A nanobody against an Alicyclobacillus helix-turn-helix protein

The target is a helix-turn-helix protein from Alicyclobacillus, or possibly one domain of it: MLGERLRTLRKSRNLKRDDVASAIGVTPRVITFYETGDKKPTLDTAIKLADFFDVSLDYLVGRSDDPTPPNRKCTGGH

The starting nanobody, numbered sequentially along its chain, is: DVQLQESGGGLVQAGGSLRLSCAASGSVSSFQQMGWWRQAPGKEREFVARIKNTGRIVLADSVKGRFTISIDSAENTLALQMNRLKPEDTAVYYCFAMSETAYWGQGTQVTVSS

Structure prediction before any mutation:
């Protein structure tokens, strides 16, 4: 689930794997491994990815279909 | 159709400072985040700094303590203050903005001589 969502998020924003990799401190090959499911990110790395793409961690890891970050949910009224 | 234009690049001696600016054709407050990447000759583009619309700042480890990123809402610009510059900081610096998609500027050359 995470690998598919990561690939979709990256492609929808027209970003290269190199761009994402450098933003979170990993190699582009590691991003490939995450997208294919060959490796899973650590919790810290998953948080960095969610922060970079501006989505909830629950969305990224497949616990929710709502990409809205928790911060915005708390302030969504005003 | 967002356009980003960098300025403030140039030649500086090691230990010196430069301030880069990035003007956006739309409001800087409309992006979820803005930032800077850089590309040295023969290398891939690498992350330098970003600031989210929440005010959260993320810096690359190689520039922590030396570079500062900010948004000037009155001037509608993103800024990068670069202090204690090293020859390794030599690169083309690109402005970055993201919402539903990523936008990139044309780049400004920064050259740090030893």
């Amino acid at each position: 689930m995470l690998g598919e969502r990561l690939r979709t998020l990256r492609k929808s924003r027209n970003l290269k794997r190199d761009d994402v990799a450098s933003a979170i401190g990993v190699t582009p090959r590691v991003i490939t491994f995450y997208e294919t499911g060959d490796k899973k990110p650590t919790l810290d790395t998953a948080i960095k990815l969610a922060d970079f793409f501006d989505v909830s961690l629950d969305y990224l890891v497949g616990r929710s279909d709502d990409p809205t970050p928790p911060n915005r949910k708390c302030t969504g009224g005003h | 159709d967002v356009q980003l234009q960098e300025s403030g690049g140039g030649l500086v001696q090691a230990g010196g400072s430069l301030r880069l600016s990035c003007a956006a054709s739309g409001s800087v407050s409309s992006f979820q985040q803005m930032g800077w990447w850089r590309q040295a000759p023969g290398k891939e583009r690498e992350f330098v700094a970003r600031i989210k619309n929440t005010g959260r700042i993320v810096l690359a480890d190689s520039v922590k303590g030396r570079f500062t990123i900010s948004i000037d809402s009155a001037e509608n610009t993103l800024a990068l203050q670069m202090n204690r510059l090293k020859p390794e900081d030599t690169a083309v610096y690109y402005c970055f903005a993201m919402s539903e998609t990523a936008y990139w500027g044309q780049g400004t050359q920064v050259t740090v001589s030893s």

Nothing here was measured; every structure and every effect on binding is a computed prediction.

What E100→Y/T101→V in CDR3 does in the first trial is reduce predicted binding. The binder's T101 hydrogen-bonds to the target's N14 and to the backbone of its R13. Valine has much the same shape but no hydroxyl, so it still rests against R13 but makes neither bond, which is the likeliest cost. Position 100 only grazes the target either way. The starting design remains the template.

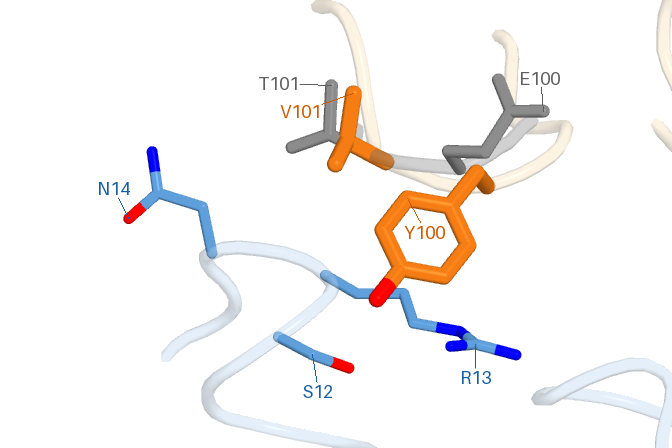
T101→V/E100→Y beside the target's S12, R13 and N14, with old side chains gray, new ones orange and target residues blue. Only one of the repeated predictions is pictured each time, with dashes for its possible hydrogen bonds; the text follows the consensus of the predictions, so the two can differ.

Once Q33→F/R50→I is introduced, binding is expected to fall far below that of the template. Q33 in CDR1 hydrogen-bonds to the backbone of the target's F52, while R50 in CDR2 lies against that residue and forms a salt bridge with the target's D51. The variant cannot be placed reliably, but neither new side chain could supply those polar contacts.

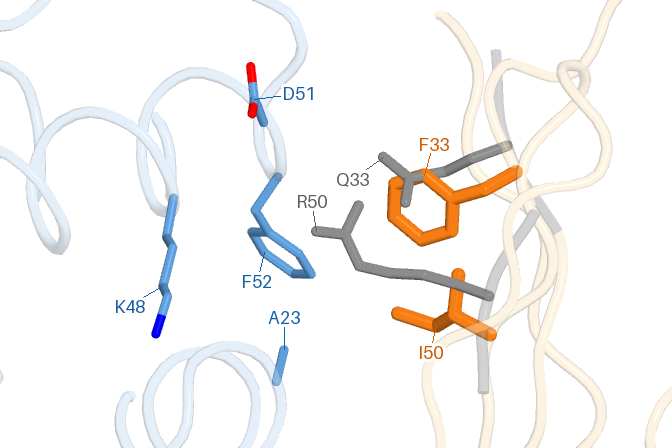
R50→I/Q33→F with the target's K48, D51 and F52.

At the same positions, Q33→H/R50→Y makes the binder less sticky in the prediction. Both new rings settle against the target's F52, but the backbone hydrogen bond and the salt bridge to its D51 are gone. In this pose, aromatic packing apparently does not make up for them.

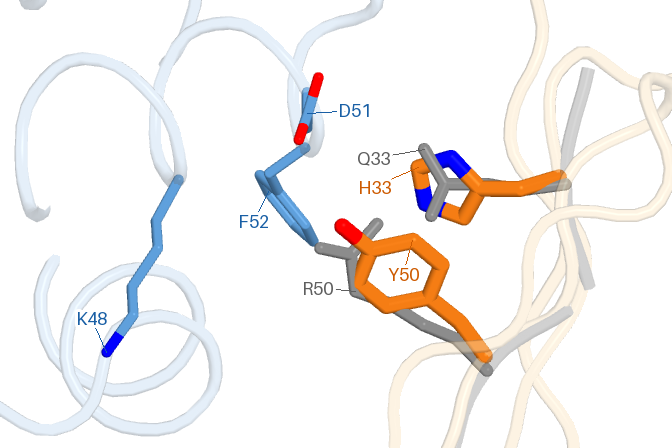
R50→Y/Q33→H with the target's K48, D51 and F52.

The bottom line on S29→D/A102→M is much poorer predicted binding. S29 in CDR1 has no steady contact, whereas A102 in CDR3 sits against the target's L15 and pairs backbone to backbone with its R13. There is no trustworthy pose to inspect, though a methionine may be too long for so close an approach.

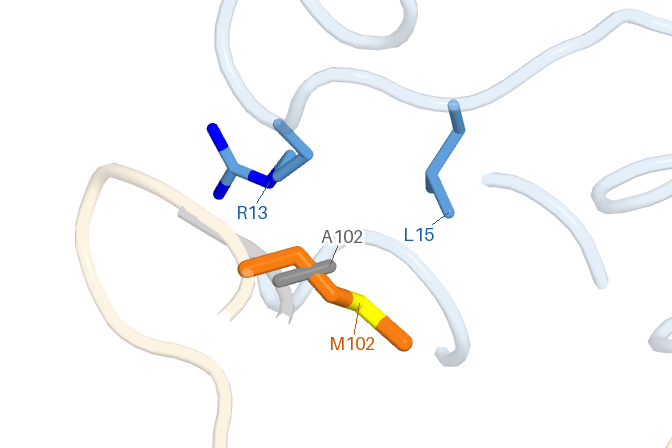
A102→M with the target's R13 and L15.

The complex with the K52→R/T101→R variant is predicted to be less tight than with the template. The binder's K52, in CDR2, forms salt bridges with the target's D51 and D54. Arginine keeps the bridge to D54 and a hydrogen bond to the D51 backbone, but loses the bridge to D51. At 101, arginine only brushes the target's S12 and R13, giving up the threonine's hydrogen bonds. Either loss could matter.

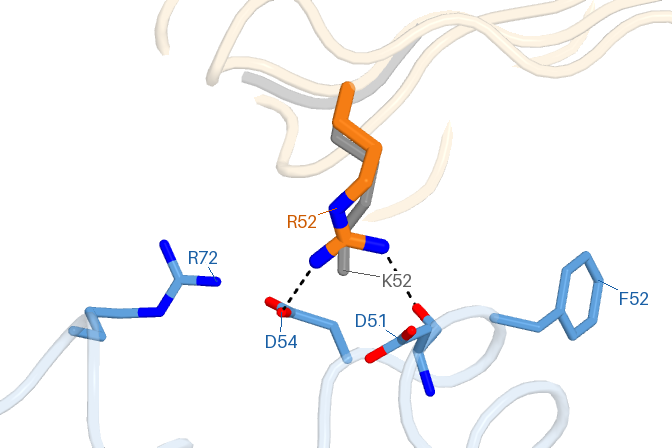
K52→R with the target's D51, F52, D54 and R72.

With V58→Q/E100→D, modelled binding weakens. Q58 in CDR2 gains a hydrogen bond to the backbone of the target's A23, and position 100 stays at the margin. Elsewhere, however, the binder's R50 comes off the target's F52, and its K52 loses the bridge to the target's D54. The new bond seems to come at the expense of more useful ones.

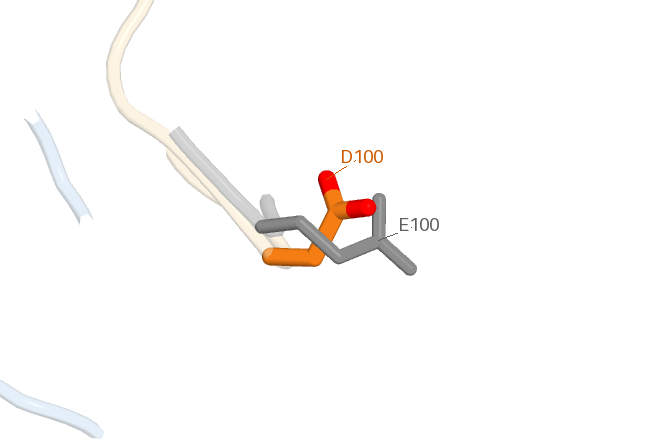
E100→D, with no target residue near enough to be drawn.

What R50→K/T54→R does, both in CDR2, is sharply reduce predicted binding. Lysine keeps the charge at 50 but lacks the flat guanidinium group, which may suit the target's D51 and F52 better. T54 just reaches the target's N71, and an arginine there might be repelled by the neighbouring R72. Without a dependable pose, both ideas are conjecture.

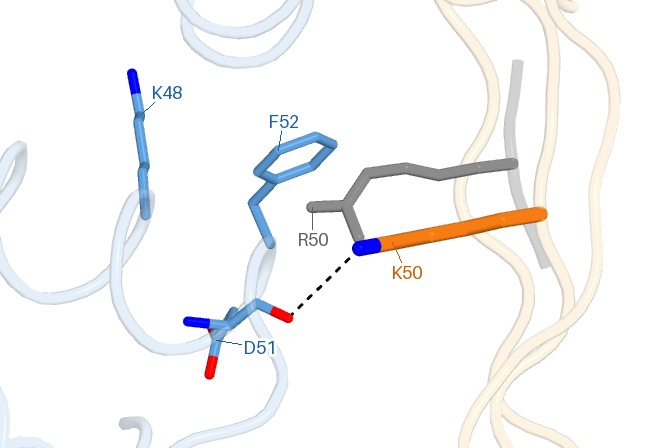
R50→K with the target's K48, D51 and F52.

Once V58→D/M98→Y is made, binding is expected to drop steeply. M98 in CDR3 fits against the target's R13 and F52, where a rigid ring may be harder to accommodate than a flexible chain. An aspartate at 58 would also bring negative charge near the target's D51. The prediction finds no convincing arrangement, so I cannot separate the two.

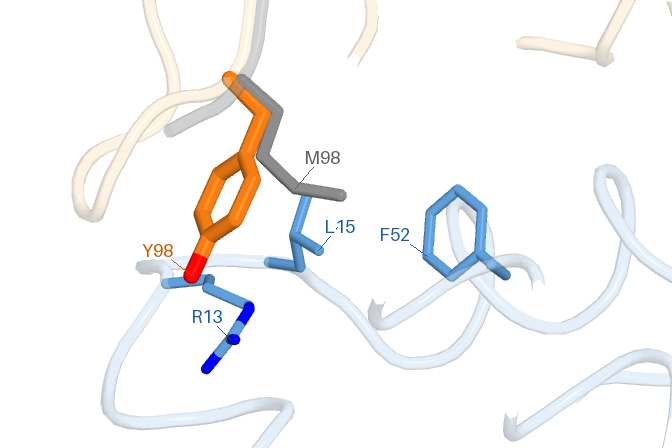
M98→Y, laid onto the template's pose, with the target's R13, L15 and F52.

R50→Y/T54→Y renders the binder stickier in the model. Y50 stays against the target's F52 and replaces the salt bridge to its D51 with a hydrogen bond. Y54 lies along the target's N71 and R72, which threonine scarcely reached, and the binder's Q32 now touches R72 and makes a backbone hydrogen bond with it. Y50 also appeared in a weaker variant, so I suspect the new hold on R72 matters, though the mutations are not tested apart. Both enter the template.

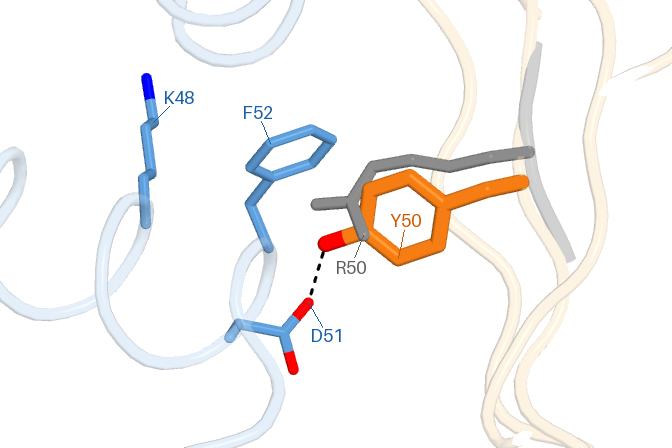
R50→Y with the target's K48, D51 and F52.

For Y54→L/V58→I, the bottom line is far poorer predicted binding. Leucine barely reaches the target's N71 and leaves its R72, and the binder's Q32 and N53 both lose their hydrogen bonds to R72. I58 makes no steady contact, and a salt bridge gained between the binder's K52 and the target's D51 does not rescue things. An aromatic face is a good partner for arginine, and leucine seems unable to stand in.

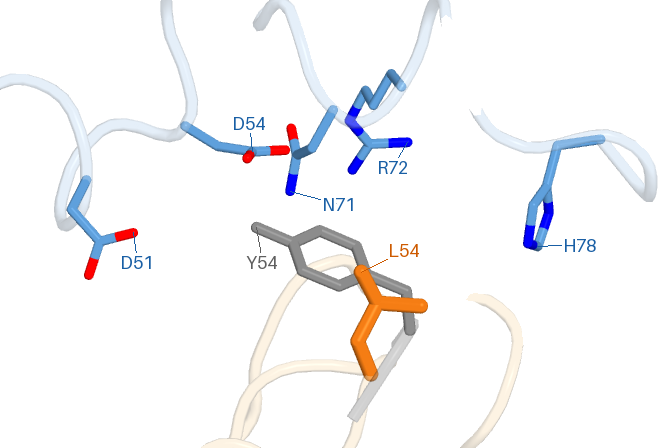
Y54→L with the target's D51, D54, N71 and R72.

The K52→R/S99→R complex is computed to be much looser than the template's. Locally, the binder's R52 looks well placed, bridging to both D51 and D54 of the target, and R99 in CDR3 merely skims the target's R13, as serine did. But the binder's Q32 lets go of R72, and Y50 loses its bond to D51. Perhaps the extra bulk or positive charge unsettles this arginine-bearing part of the target.

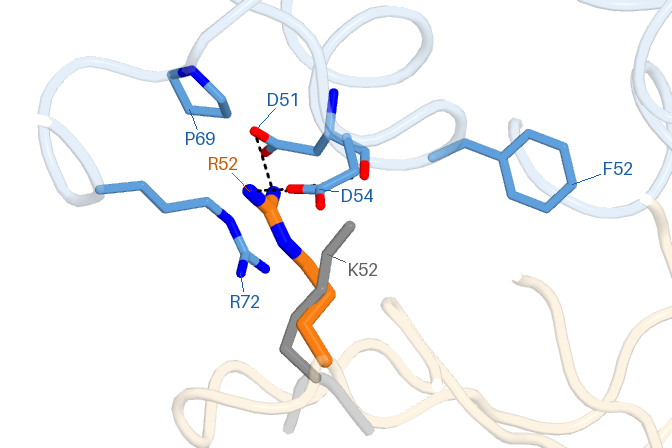
K52→R with the target's D51, F52, D54 and R72.

With Q33→H/R56→L, predicted binding improves. This time H33 both lies against the target's F52 and keeps the hydrogen bond to its backbone, and Y50 switches its own bond from D51 to that backbone. L56 in CDR2 gives up a salt bridge to the target's D51, while the framework's W37 gains contact with the target's D19 as W104 loses it. The closer fit around F52 plausibly outweighs the lost charge pair. H33 previously appeared in a weaker variant, so context seems to matter. Both mutations are carried forward.

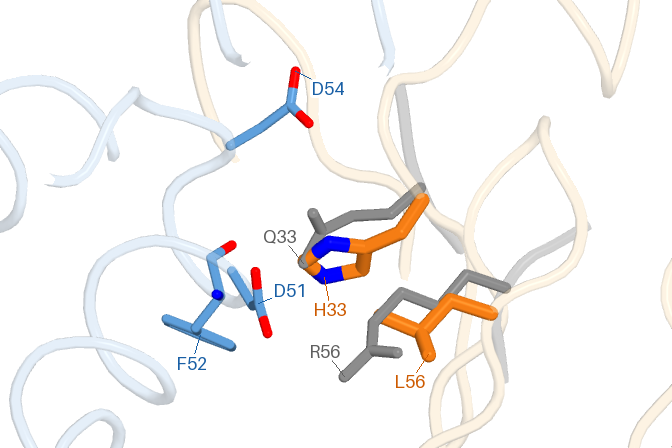
Q33→H/R56→L with the target's D51, F52 and D54.

What S29→D/A102→S does is boost predicted binding. S102 trades alanine's contact with the target's L15 for contact with its R13, and still hydrogen-bonds to the R13 backbone. Around it, the binder's Q32 gains a hydrogen bond to R13, M98 reaches the target's F53, and L56 settles against D51. D29 makes no steady contact, so any help from it would be indirect. Its earlier pairing with methionine at 102 suggests that the choice at 102 matters. This variant becomes the template.

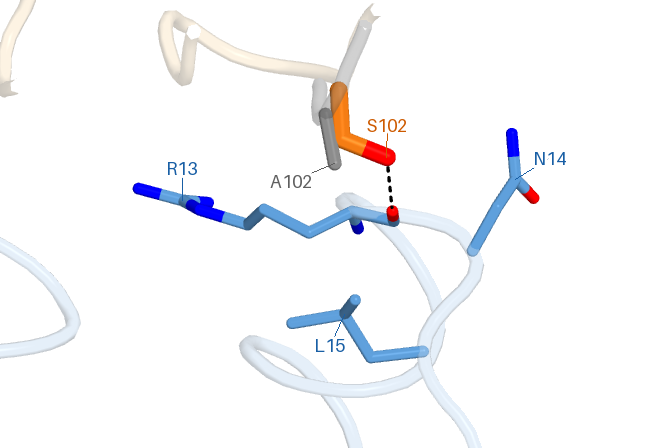
A102→S with the target's R13, N14 and L15.

Once Y50→R/S102→A restores two starting residues, binding is expected to fall well below the template's. R50 touches the target's F52 but neither bonds to its backbone nor recovers the salt bridge to D51. A102 resumes its old contacts, while the binder's Q32 loses its bonds to R13 and R72, and H33 its bond to F52. These positions appear to work as a network.

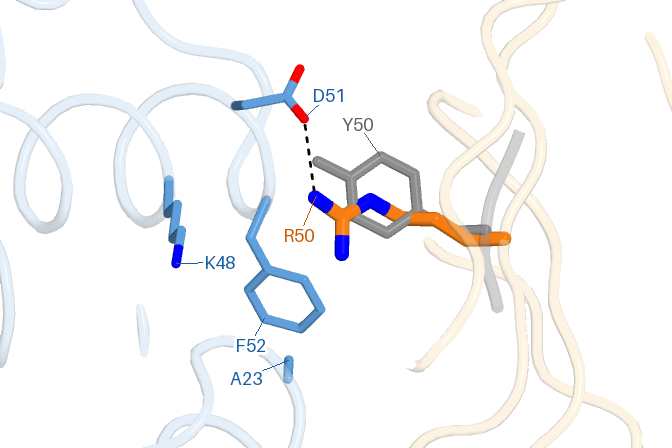
Y50→R with the target's K48, D51 and F52.

M98→Y/S102→W leaves the binder far less sticky, by prediction. The template's M98 nestles among the target's R13, F52 and F53, with S102 close against R13. No credible pose emerges for the variant. Two large rings probably overfill this region, in keeping with the earlier trials of bulkier residues at each position.

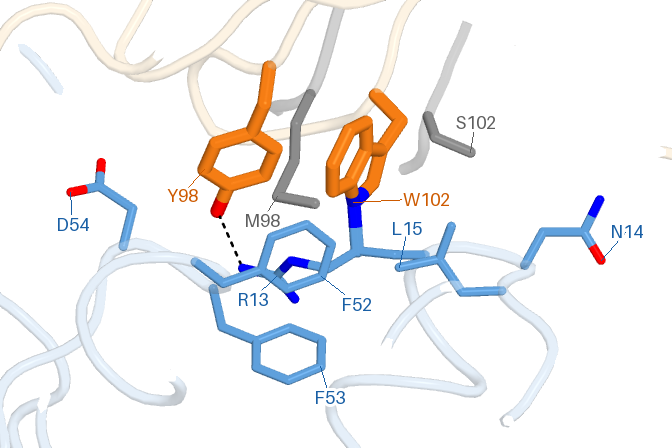
M98→Y/S102→W with the target's R13, L15, F52 and F53.

The bottom line on K52→N/S99→R is a large loss of predicted binding. Asparagine is shorter than lysine and neutral, so it cannot keep the salt bridge to the target's D54 and may not reach the D51 backbone. The variant's placement is too uncertain to check this. R99 was also present in another much weaker variant, so it may share the blame.

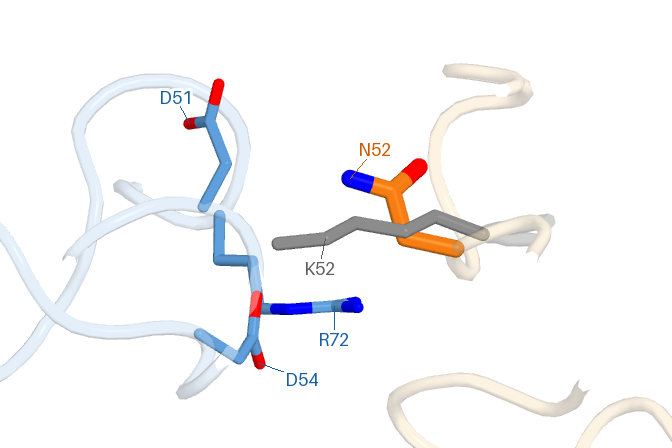
K52→N, laid onto the template's pose, with the target's D51, D54 and R72.

The complex with Y54→L/S102→V is predicted to be far less tight than with the template. L54 has no steady contact, and once more the binder's Q32 and N53 lose the target's R72. V102 touches the target's R13 and L15 but drops the hydrogen bond to the R13 backbone, and Q32 loses R13 too. Seeing R72 released in both leucine variants strengthens the case for tyrosine at 54.

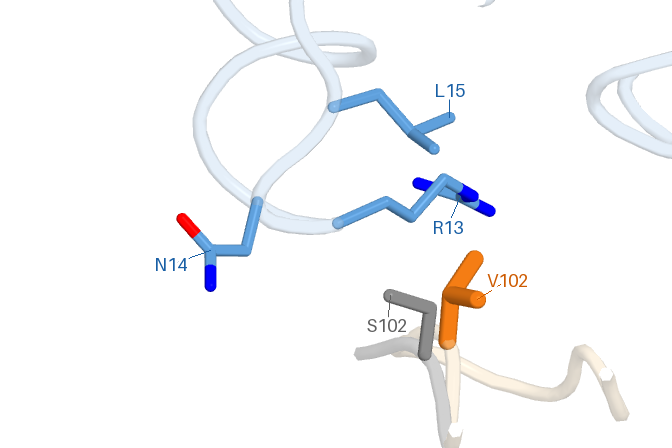
S102→V with the target's R13, N14 and L15.

With H33→Q/Y50→R, modelled binding weakens greatly. Q33 keeps the hydrogen bond to the backbone of the target's F52 but not the packing, and R50 keeps the packing but not the bond. The binder's Q32 also loses R13 and R72, and L56 slips off D51. The two rings seem valuable here because each does both jobs.

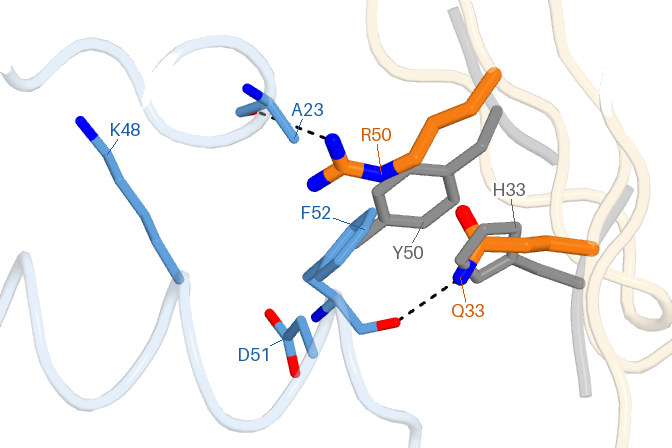
Y50→R/H33→Q with the target's K48, D51 and F52.

The best design overall carries S29→D/Q33→H/R50→Y/T54→Y/R56→L/A102→S. Its interface is confidently modelled, and it is predicted to bind far better than the starting nanobody.

Its sequence is: DVQLQESGGGLVQAGGSLRLSCAASGSVDSFQHMGWWRQAPGKEREFVAYIKNYGLIVLADSVKGRFTISIDSAENTLALQMNRLKPEDTAVYYCFAMSETSYWGQGTQVTVSS

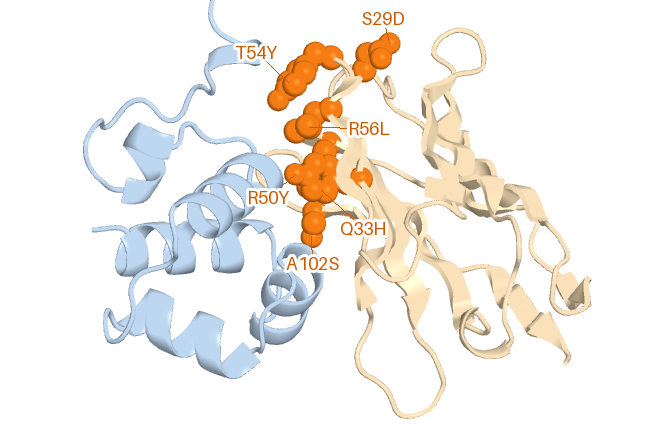
The whole final complex, with the target pale blue, the binder pale orange and side chains that differ from the start as orange spheres.

The predictions favor a binder that surrounds the target's F52 and holds both its R13 and R72. That means rings able to hydrogen-bond at binder positions 33 and 50, histidine and tyrosine together, and a flexible methionine at 98. They favor tyrosine at 54 against R72, supported by Q32 and N53, and lysine at 52 to pair with the target's D54, while leucine can replace the charge at 56. Along the target's S12 to N14, they prefer small hydroxyl-bearing residues, threonine at 101 and serine at 102. The framework's W37, R45 and F47, never varied, cover the target's D19, S22 and A23.

The predictions disfavor bulk at binder positions 98 and 102, leucine at 54, replacing K52 or T101, arginine at 99, and a return to arginine at 50 once the surrounding contacts have formed. Every trial changed two residues, so these preferences are inferences from combinations.